Client: The target is a NUDIX hydrolase, with this sequence: MSNAINGQLITHDSEGAIKRDYLYRVSIKALIYNDAGQILVVKEDGRPLWDLPGGGMDYGETFESALKRELYEEVGYKGNLRYQLFDASDEIYVERIDANQICFSCRVWTENFDFSAGVDADEVMFIDPEELRLQESESGAPIRYNVHLKWQKLCGANSLPTE

The starting minibinder is: MTKEEVLQDLLRRLKEAMERFQPGGTVQDVQEFMMQLRKEQDKYGFDVKQFFKDFHEYLVENN

Co-folded model of the target and the binder:
Amino acid sequence: MSNAINGQLITHDSEGAIKRDYLYRVSIKALIYNDAGQILVVKEDGRPLWDLPGGGMDYGETFESALKRELYEEVGYKGNLRYQLFDASDEIYVERIDANQICFSCRVWTENFDFSAGVDADEVMFIDPEELRLQESESGAPIRYNVHLKWQKLCGANSLPTE
Amino acid sequence: MTKEEVLQDLLRRLKEAMERFQPGGTVQDVQEFMMQLRKEQDKYGFDVKQFFKDFHEYLVENN
Repeated sequence: MSNAINGQLITHDSEGAIKRDYLYRVSIKALIYNDAGQILVVKEDGRPLWDLPGGGMDYGETFESALKRELYEEVGYKGNLRYQLFDASDEIYVERIDANQICFSCRVWTENFDFSAGVDADEVMFIDPEELRLQESESGAPIRYNVHLKWQKLCGANSLPTE
Repeated sequence: MTKEEVLQDLLRRLKEAMERFQPGGTVQDVQEFMMQLRKEQDKYGFDVKQFFKDFHEYLVENN
């Protein structure tokens, strides 16, 4: 029997008595750049702020299936993709679902940049990273700009021989 | 094991788990890791928020 709550998976049955503060909603966010180094962002229906594509992973999904589903639902993308998980962060208690959240950041490469607002989004576009930073500093929203910085830091540490 | 040794082991295990997730990791794998992390937190009293702040630095140092 599944005890999923808003994209979380329950790995033990009720006989094992799972504490609610051990339950996590698992989400994934996709970092996609165009050739100019701009970041793909979405505005979900009725929300005023840019966010990275992505959301909660459903019971039984792999990271790949969740990425494909979220990209289709939000930015209309149906093609192949390659991806690399590069961070796990942002444990935030989510009051609406009475659960903690862990968010995985994922660098995603797509076959093309033919994105459009899907059924779950009002707008889709590429913006400069600075625009994302300014939005987040002005609004106090969760910082998706840090996802960009973390990827850059890993690329610099990992092997780019300089400059 | 000391608290510091447990924390370093958990950071290593999370990095290794993320590498395994690439071909076929599931949400169940993530939930199992998080449950273990919280059980160790109860035992050793470390700060989970600080753990995740440290995790990125760990990835930079150990990539």

Consultant: All structures and binding effects here are computed, not measured.

Client: What does D42->A do? D42, in binder helix 2, forms a salt bridge with target K19 and a hydrogen bond with Y22.

Consultant: Predicted affinity hardly moves, so the starting design remains the template. Alanine makes no lasting contact, which suggests those polar links add little, perhaps because water competes for them.

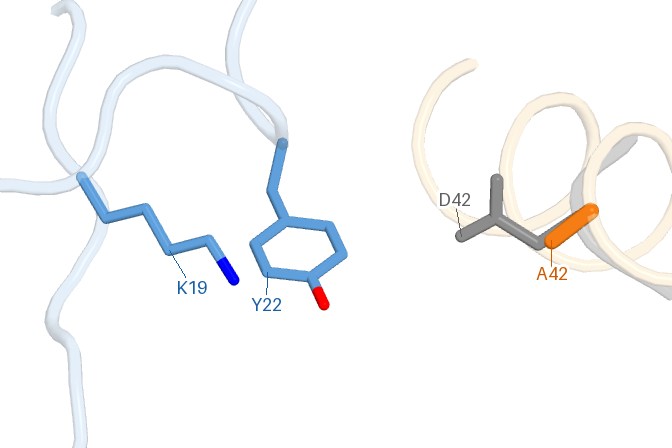
D42->A near target K19 and Y22, with the old side chain gray, the new one orange and target residues blue. These views use one predicted model apiece and draw its polar contacts as dashes; a bond that most other predictions lack is treated as absent in the text.

Client: Next are F21->L, K39->R and F52->I. F21 rests against target F63, L85 and F104, K39 against Y22, and F52 against A88, S89 and I102.

Consultant: Computed binding goes down sharply, and no reliable complex emerges. Removing both aromatic rings may leave hydrophobic surface uncovered, but the swaps cannot be judged separately.

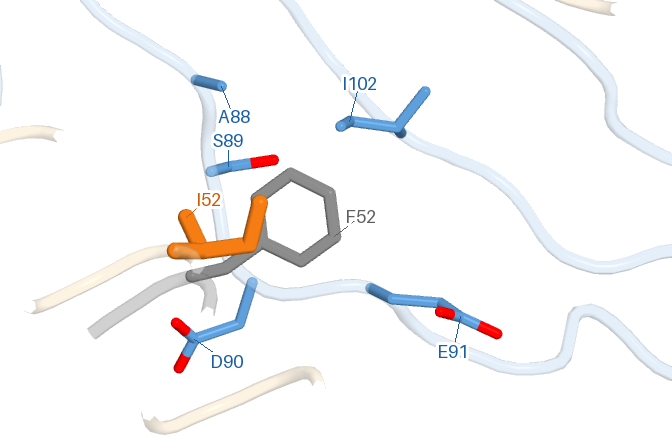
F52->I beside target A88, S89, D90, E91 and I102.

Client: And L14->I, M18->Y and F52->R? L14 grazes target A88, M18 lies across L85, F86, D87 and F104, and F52 covers the patch around I102.

Consultant: This is a far poorer predicted binder, with no trustworthy placement. A charge at 52 or a bulky ring at 18 could each disturb the hydrophobic fit.

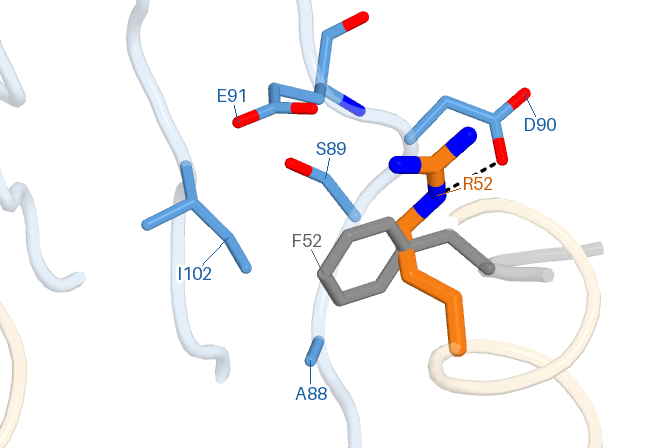
F52->R with target A88, S89 and I102.

Client: What about Q31->W with F52->V? Q31 hydrogen-bonds to the backbone of target Y24, and F52 sits over A88, S89 and I102.

Consultant: The predicted effect is strongly negative, and the binding mode is uncertain. Valine may be too short and tryptophan too large; either could be responsible.

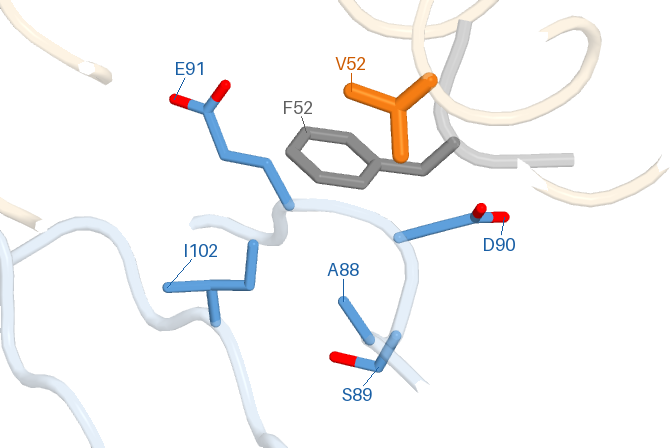
F52->V facing target A88, S89 and I102.

Client: Take M18->W alone, in helix 1, where methionine meets target L85 through D87 and F104.

Consultant: Predicted affinity falls. Tryptophan keeps those neighbors, adds A88 and hydrogen-bonds to the L85 backbone. However, binder Q22 loses its bond to the target Y83 backbone, and binder F55 leaves A88. The larger ring seems to gain contacts at its neighbors' expense.

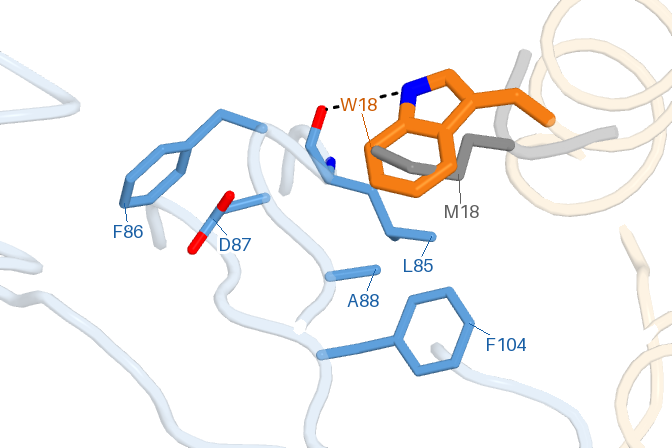
M18->W against target L85, F86, D87, A88 and F104.

Client: How does Q31->M fare, in place of the helix 2 glutamine bonded to target Y24's backbone?

Consultant: Computed binding is about level, and the template stays. Methionine lies against target G7 and Y24, so nonpolar contact may make up for the missing hydrogen bond.

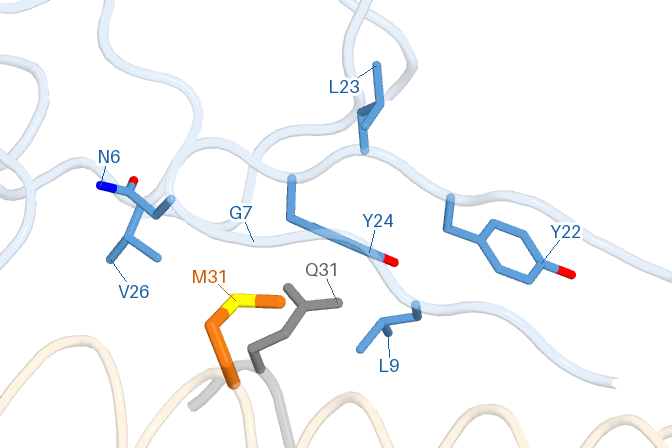
Q31->M near target G7, Y24 and V26.

Client: Now L14->I with Q31->V, changing the light touch on target A88 and the bond to Y24.

Consultant: The variant is much less likely to bind, by the model, which finds no convincing pose. Both new side chains branch close to the backbone, a shape helices tend to disfavor, though neither is isolated here.

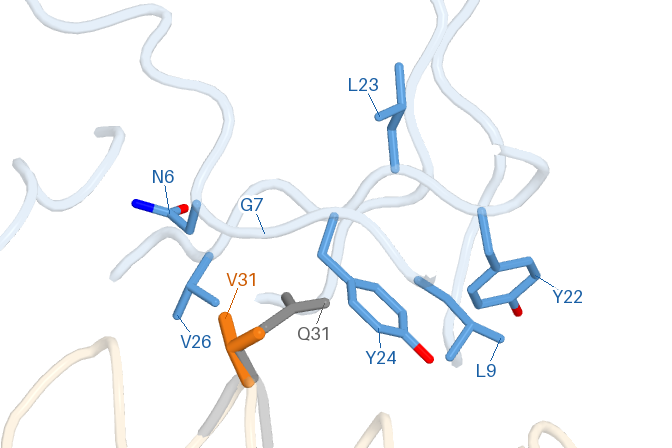
Q31->V alongside target G7, Y24 and V26.

Client: What happens with M34->F? This helix 2 methionine touches target Y24 and I102.

Consultant: Predicted affinity rises, and this becomes the template. The ring keeps both partners and reaches F104, probably filling the hydrophobic patch more fully. Other contacts shift: binder K39 gains a salt bridge to target D21, while binder R38 loses its bridge to E91.

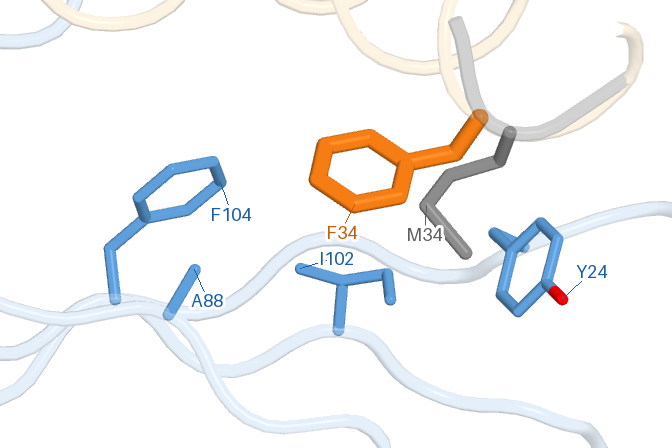
M34->F among target Y24, A88, I102 and F104.

Client: This round combines F34->M, M35->Q and F52->Y. F34 contacts target Y24, I102 and F104, M35 touches D21, and F52 now meets A88, S89 and D90.

Consultant: Computed binding goes up, and the new template takes all three swaps. Q35 hydrogen-bonds to the backbone of target Y22. Y52 keeps a ring over A88 and S89, regains I102 and hydrogen-bonds to E91. Since 34 is back to methionine, the gain over the start belongs to Q35 and Y52 jointly, plausibly through their polar groups.

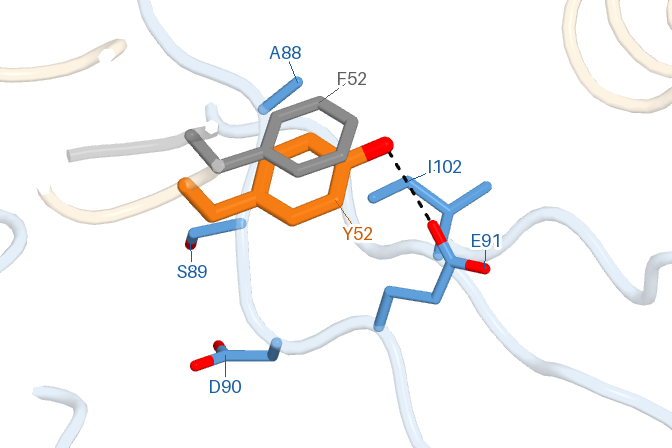
F52->Y with target A88, S89, E91 and I102.

Client: What about K39->R by itself? The lysine leans on target Y22.

Consultant: The predicted effect is neutral, so lysine stays. Arginine keeps Y22 and pairs with target D21, but also approaches the positive K19. Attraction and repulsion may roughly cancel.

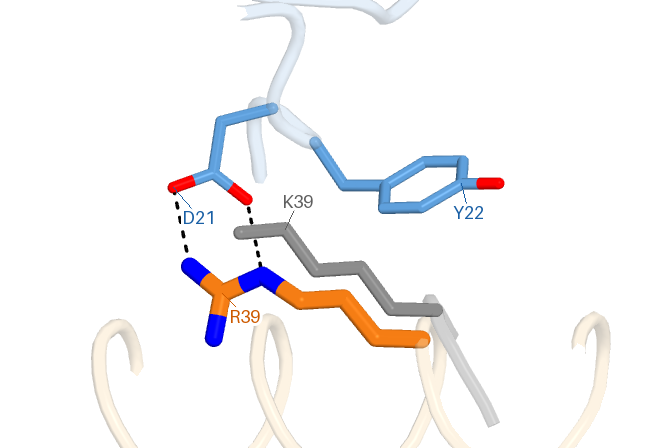
K39->R next to target D21 and Y22.

Client: Then P23->E and H56->F? P23 brushes target Y83, and H56, in helix 3, touches K150.

Consultant: The result is a better predicted binder, and both swaps enter the template. F56 spreads over target K150, K153 and L154, where leucine and the lysines' carbon chains suit a nonpolar ring. E23 has no stable partner, but replacing proline could help helix 1, so the credit cannot be divided.

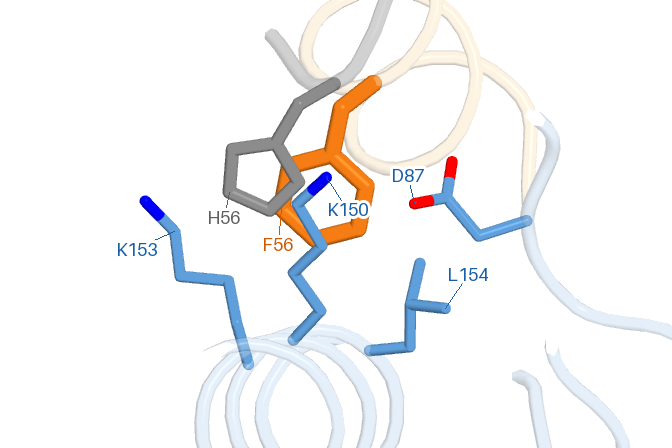
H56->F near target K150, K153 and L154.

Client: How about R38->I? In the template, R38 lies along target Y22 and Y24 and forms a salt bridge with D90.

Consultant: Predicted affinity falls steeply. Isoleucine retains only Y24, while binder K39 loses its bridge to target D21 and binder D42 its bond to Y22. Arginine's length and charge appear to hold this region together.

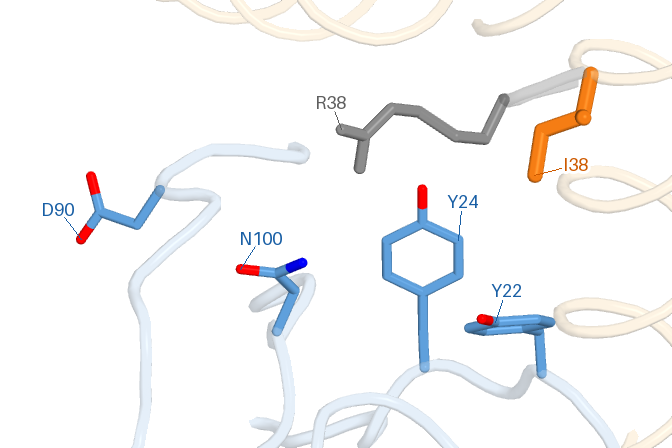
R38->I amid target Y22, Y24, D90 and N100.

Client: Consider Q31->T with M34->F. Q31 bonds to target Y24's backbone, and M34 touches Y24 and I102.

Consultant: Computed binding goes down a long way. F34 reaches target F104 again, but T31 only skims Y24 and V26, and binder R38 loses Y24. F34 helped earlier, making the short threonine a suspect, though the ring may also fit this template less well.

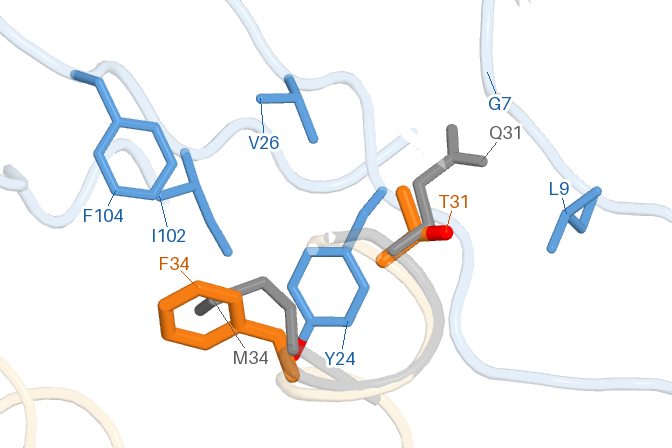
Q31->T and M34->F around target Y24, V26, I102 and F104.

Client: What of V27->W, V30->F and K39->L? V27 contacts target V26, M57 and Y59, with a backbone bond to E61. V30 meets V26, F63 and F104, and K39 pairs with D21 beside Y22.

Consultant: The predicted effect is heavily negative, with no dependable pose. Large rings may not fit where the valines sit, and leucine cannot form the salt bridge. Their separate costs are unknown.

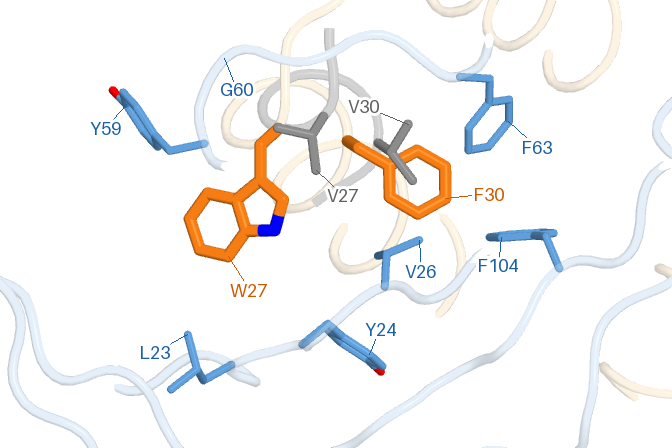
V27->W and V30->F near target V26, Y59, F63 and F104.

Client: And M18->F with N63->F? M18 covers target L85 through D87 and F104, while the binder's terminal N63 touches L154.

Consultant: This one is far less likely to bind, by the model. Both rings keep the old contacts, with position 18 adding target A88 and position 63 adding N158. The contacts do not explain the drop, although tryptophan at 18 was also unfavorable.

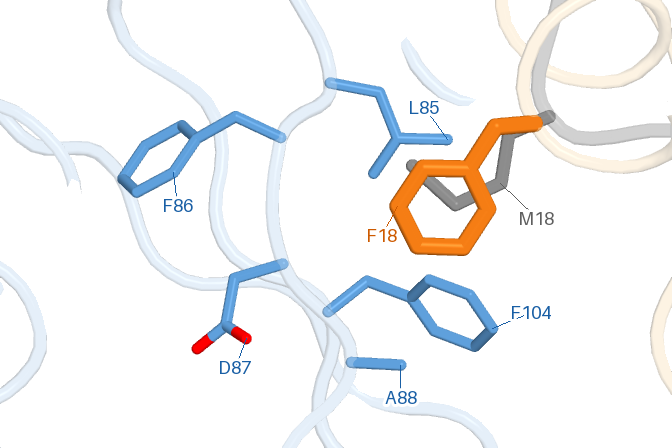
M18->F over target L85, F86, D87, A88 and F104.

Client: Next come Q35->K, D42->E and F55->K. Q35 and D42 hydrogen-bond to target Y22, and F55 just reaches D87 and A88.

Consultant: Predicted affinity falls substantially. None of the new residues holds a contact, binder K39 loses target D21, and binder F56 loses K150 and K153. D42 was dispensable earlier, so the lysines are likelier causes, perhaps by removing Q35's bond or unsettling helix 3.

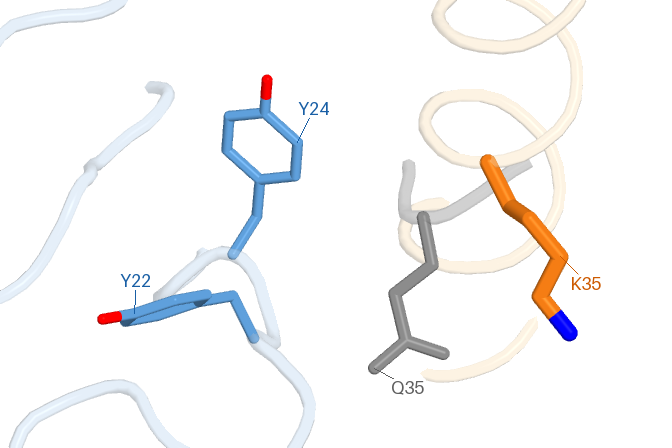
Q35->K beside target Y22 and Y24.

Client: What does M18->G do to the site over target L85, F86, D87 and F104?

Consultant: It gives a much poorer predicted binder. Glycine makes no lasting contact, binder F21 loses target F104, and binder F56 shifts toward L85 and F86. An empty space and a floppier helix are plausible causes. With the tryptophan result, this suggests the site needs filling without crowding.

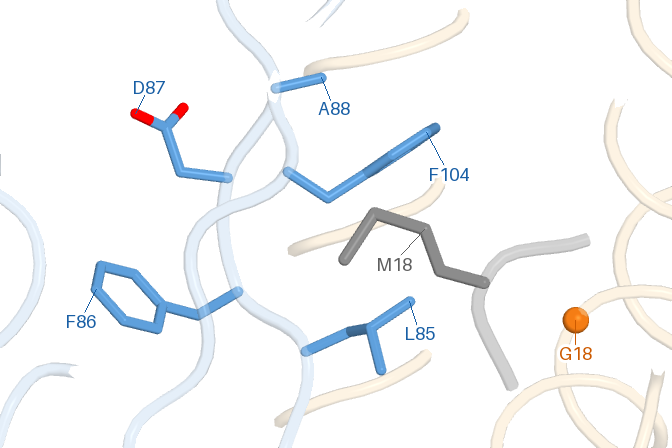
M18->G opposite target L85, F86, D87 and F104.

Client: How do V30->F, Y52->N and N63->Y fare? V30 touches target V26, F63 and F104, Y52 covers A88, S89, D90 and I102, and N63 meets L154.

Consultant: Computed binding goes down markedly, and the model cannot place the binder with confidence. Crowding at 30 and losing the ring at 52 both echo earlier rounds, but no single swap can be blamed.

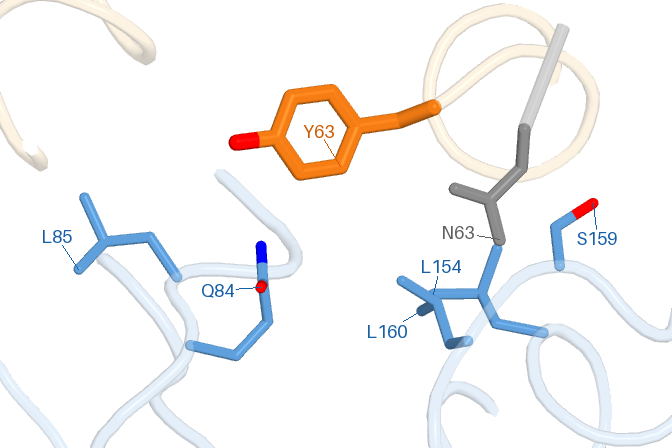
N63->Y, laid onto the earlier design's pose, near target L154, S159 and L160.

Client: Which design comes out best?

Consultant: The template carrying P23->E, M35->Q, F52->Y and H56->F. It is a far better predicted binder than the start, with a confidently modelled interface. Its sequence is: MTKEEVLQDLLRRLKEAMERFQEGGTVQDVQEFMQQLRKEQDKYGFDVKQFYKDFFEYLVENN

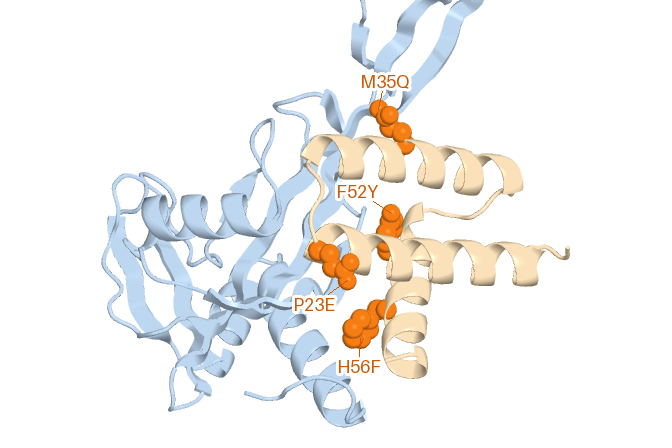
The final complex, with the target pale blue, the binder pale orange and side chains that differ from the start as orange spheres.

Client: What does this target want from a binder?

Consultant: The predictions favor a closely fitted hydrophobic center. Binder M18 supplies a flexible, medium-sized side chain over target L85 and F104. Binder F21, V27 and V30 cover the patch formed by target V26, F63 and F104, and methionine or, in some settings, phenylalanine at 34 meets Y24 and I102. On helix 3, the favored design has tyrosine at 52 over target A88 and I102, and phenylalanine at 56 against K150, K153 and L154.

Around that center, the predictions favor long side chains, mostly polar. Binder Q22, Q31 and Q35 hydrogen-bond to the target's backbone, though methionine also serves at 31. Binder R38 spans target Y22 and Y24 and pairs with D90. Position 39 accepts lysine or arginine, and D42 seems optional.

The clearest things to avoid are glycine or tryptophan at 18 and isoleucine at 38. Nonaromatic residues at 52, large rings at 27 or 30, and short branched residues at 31 also look unfavorable, but that evidence comes only from combined swaps.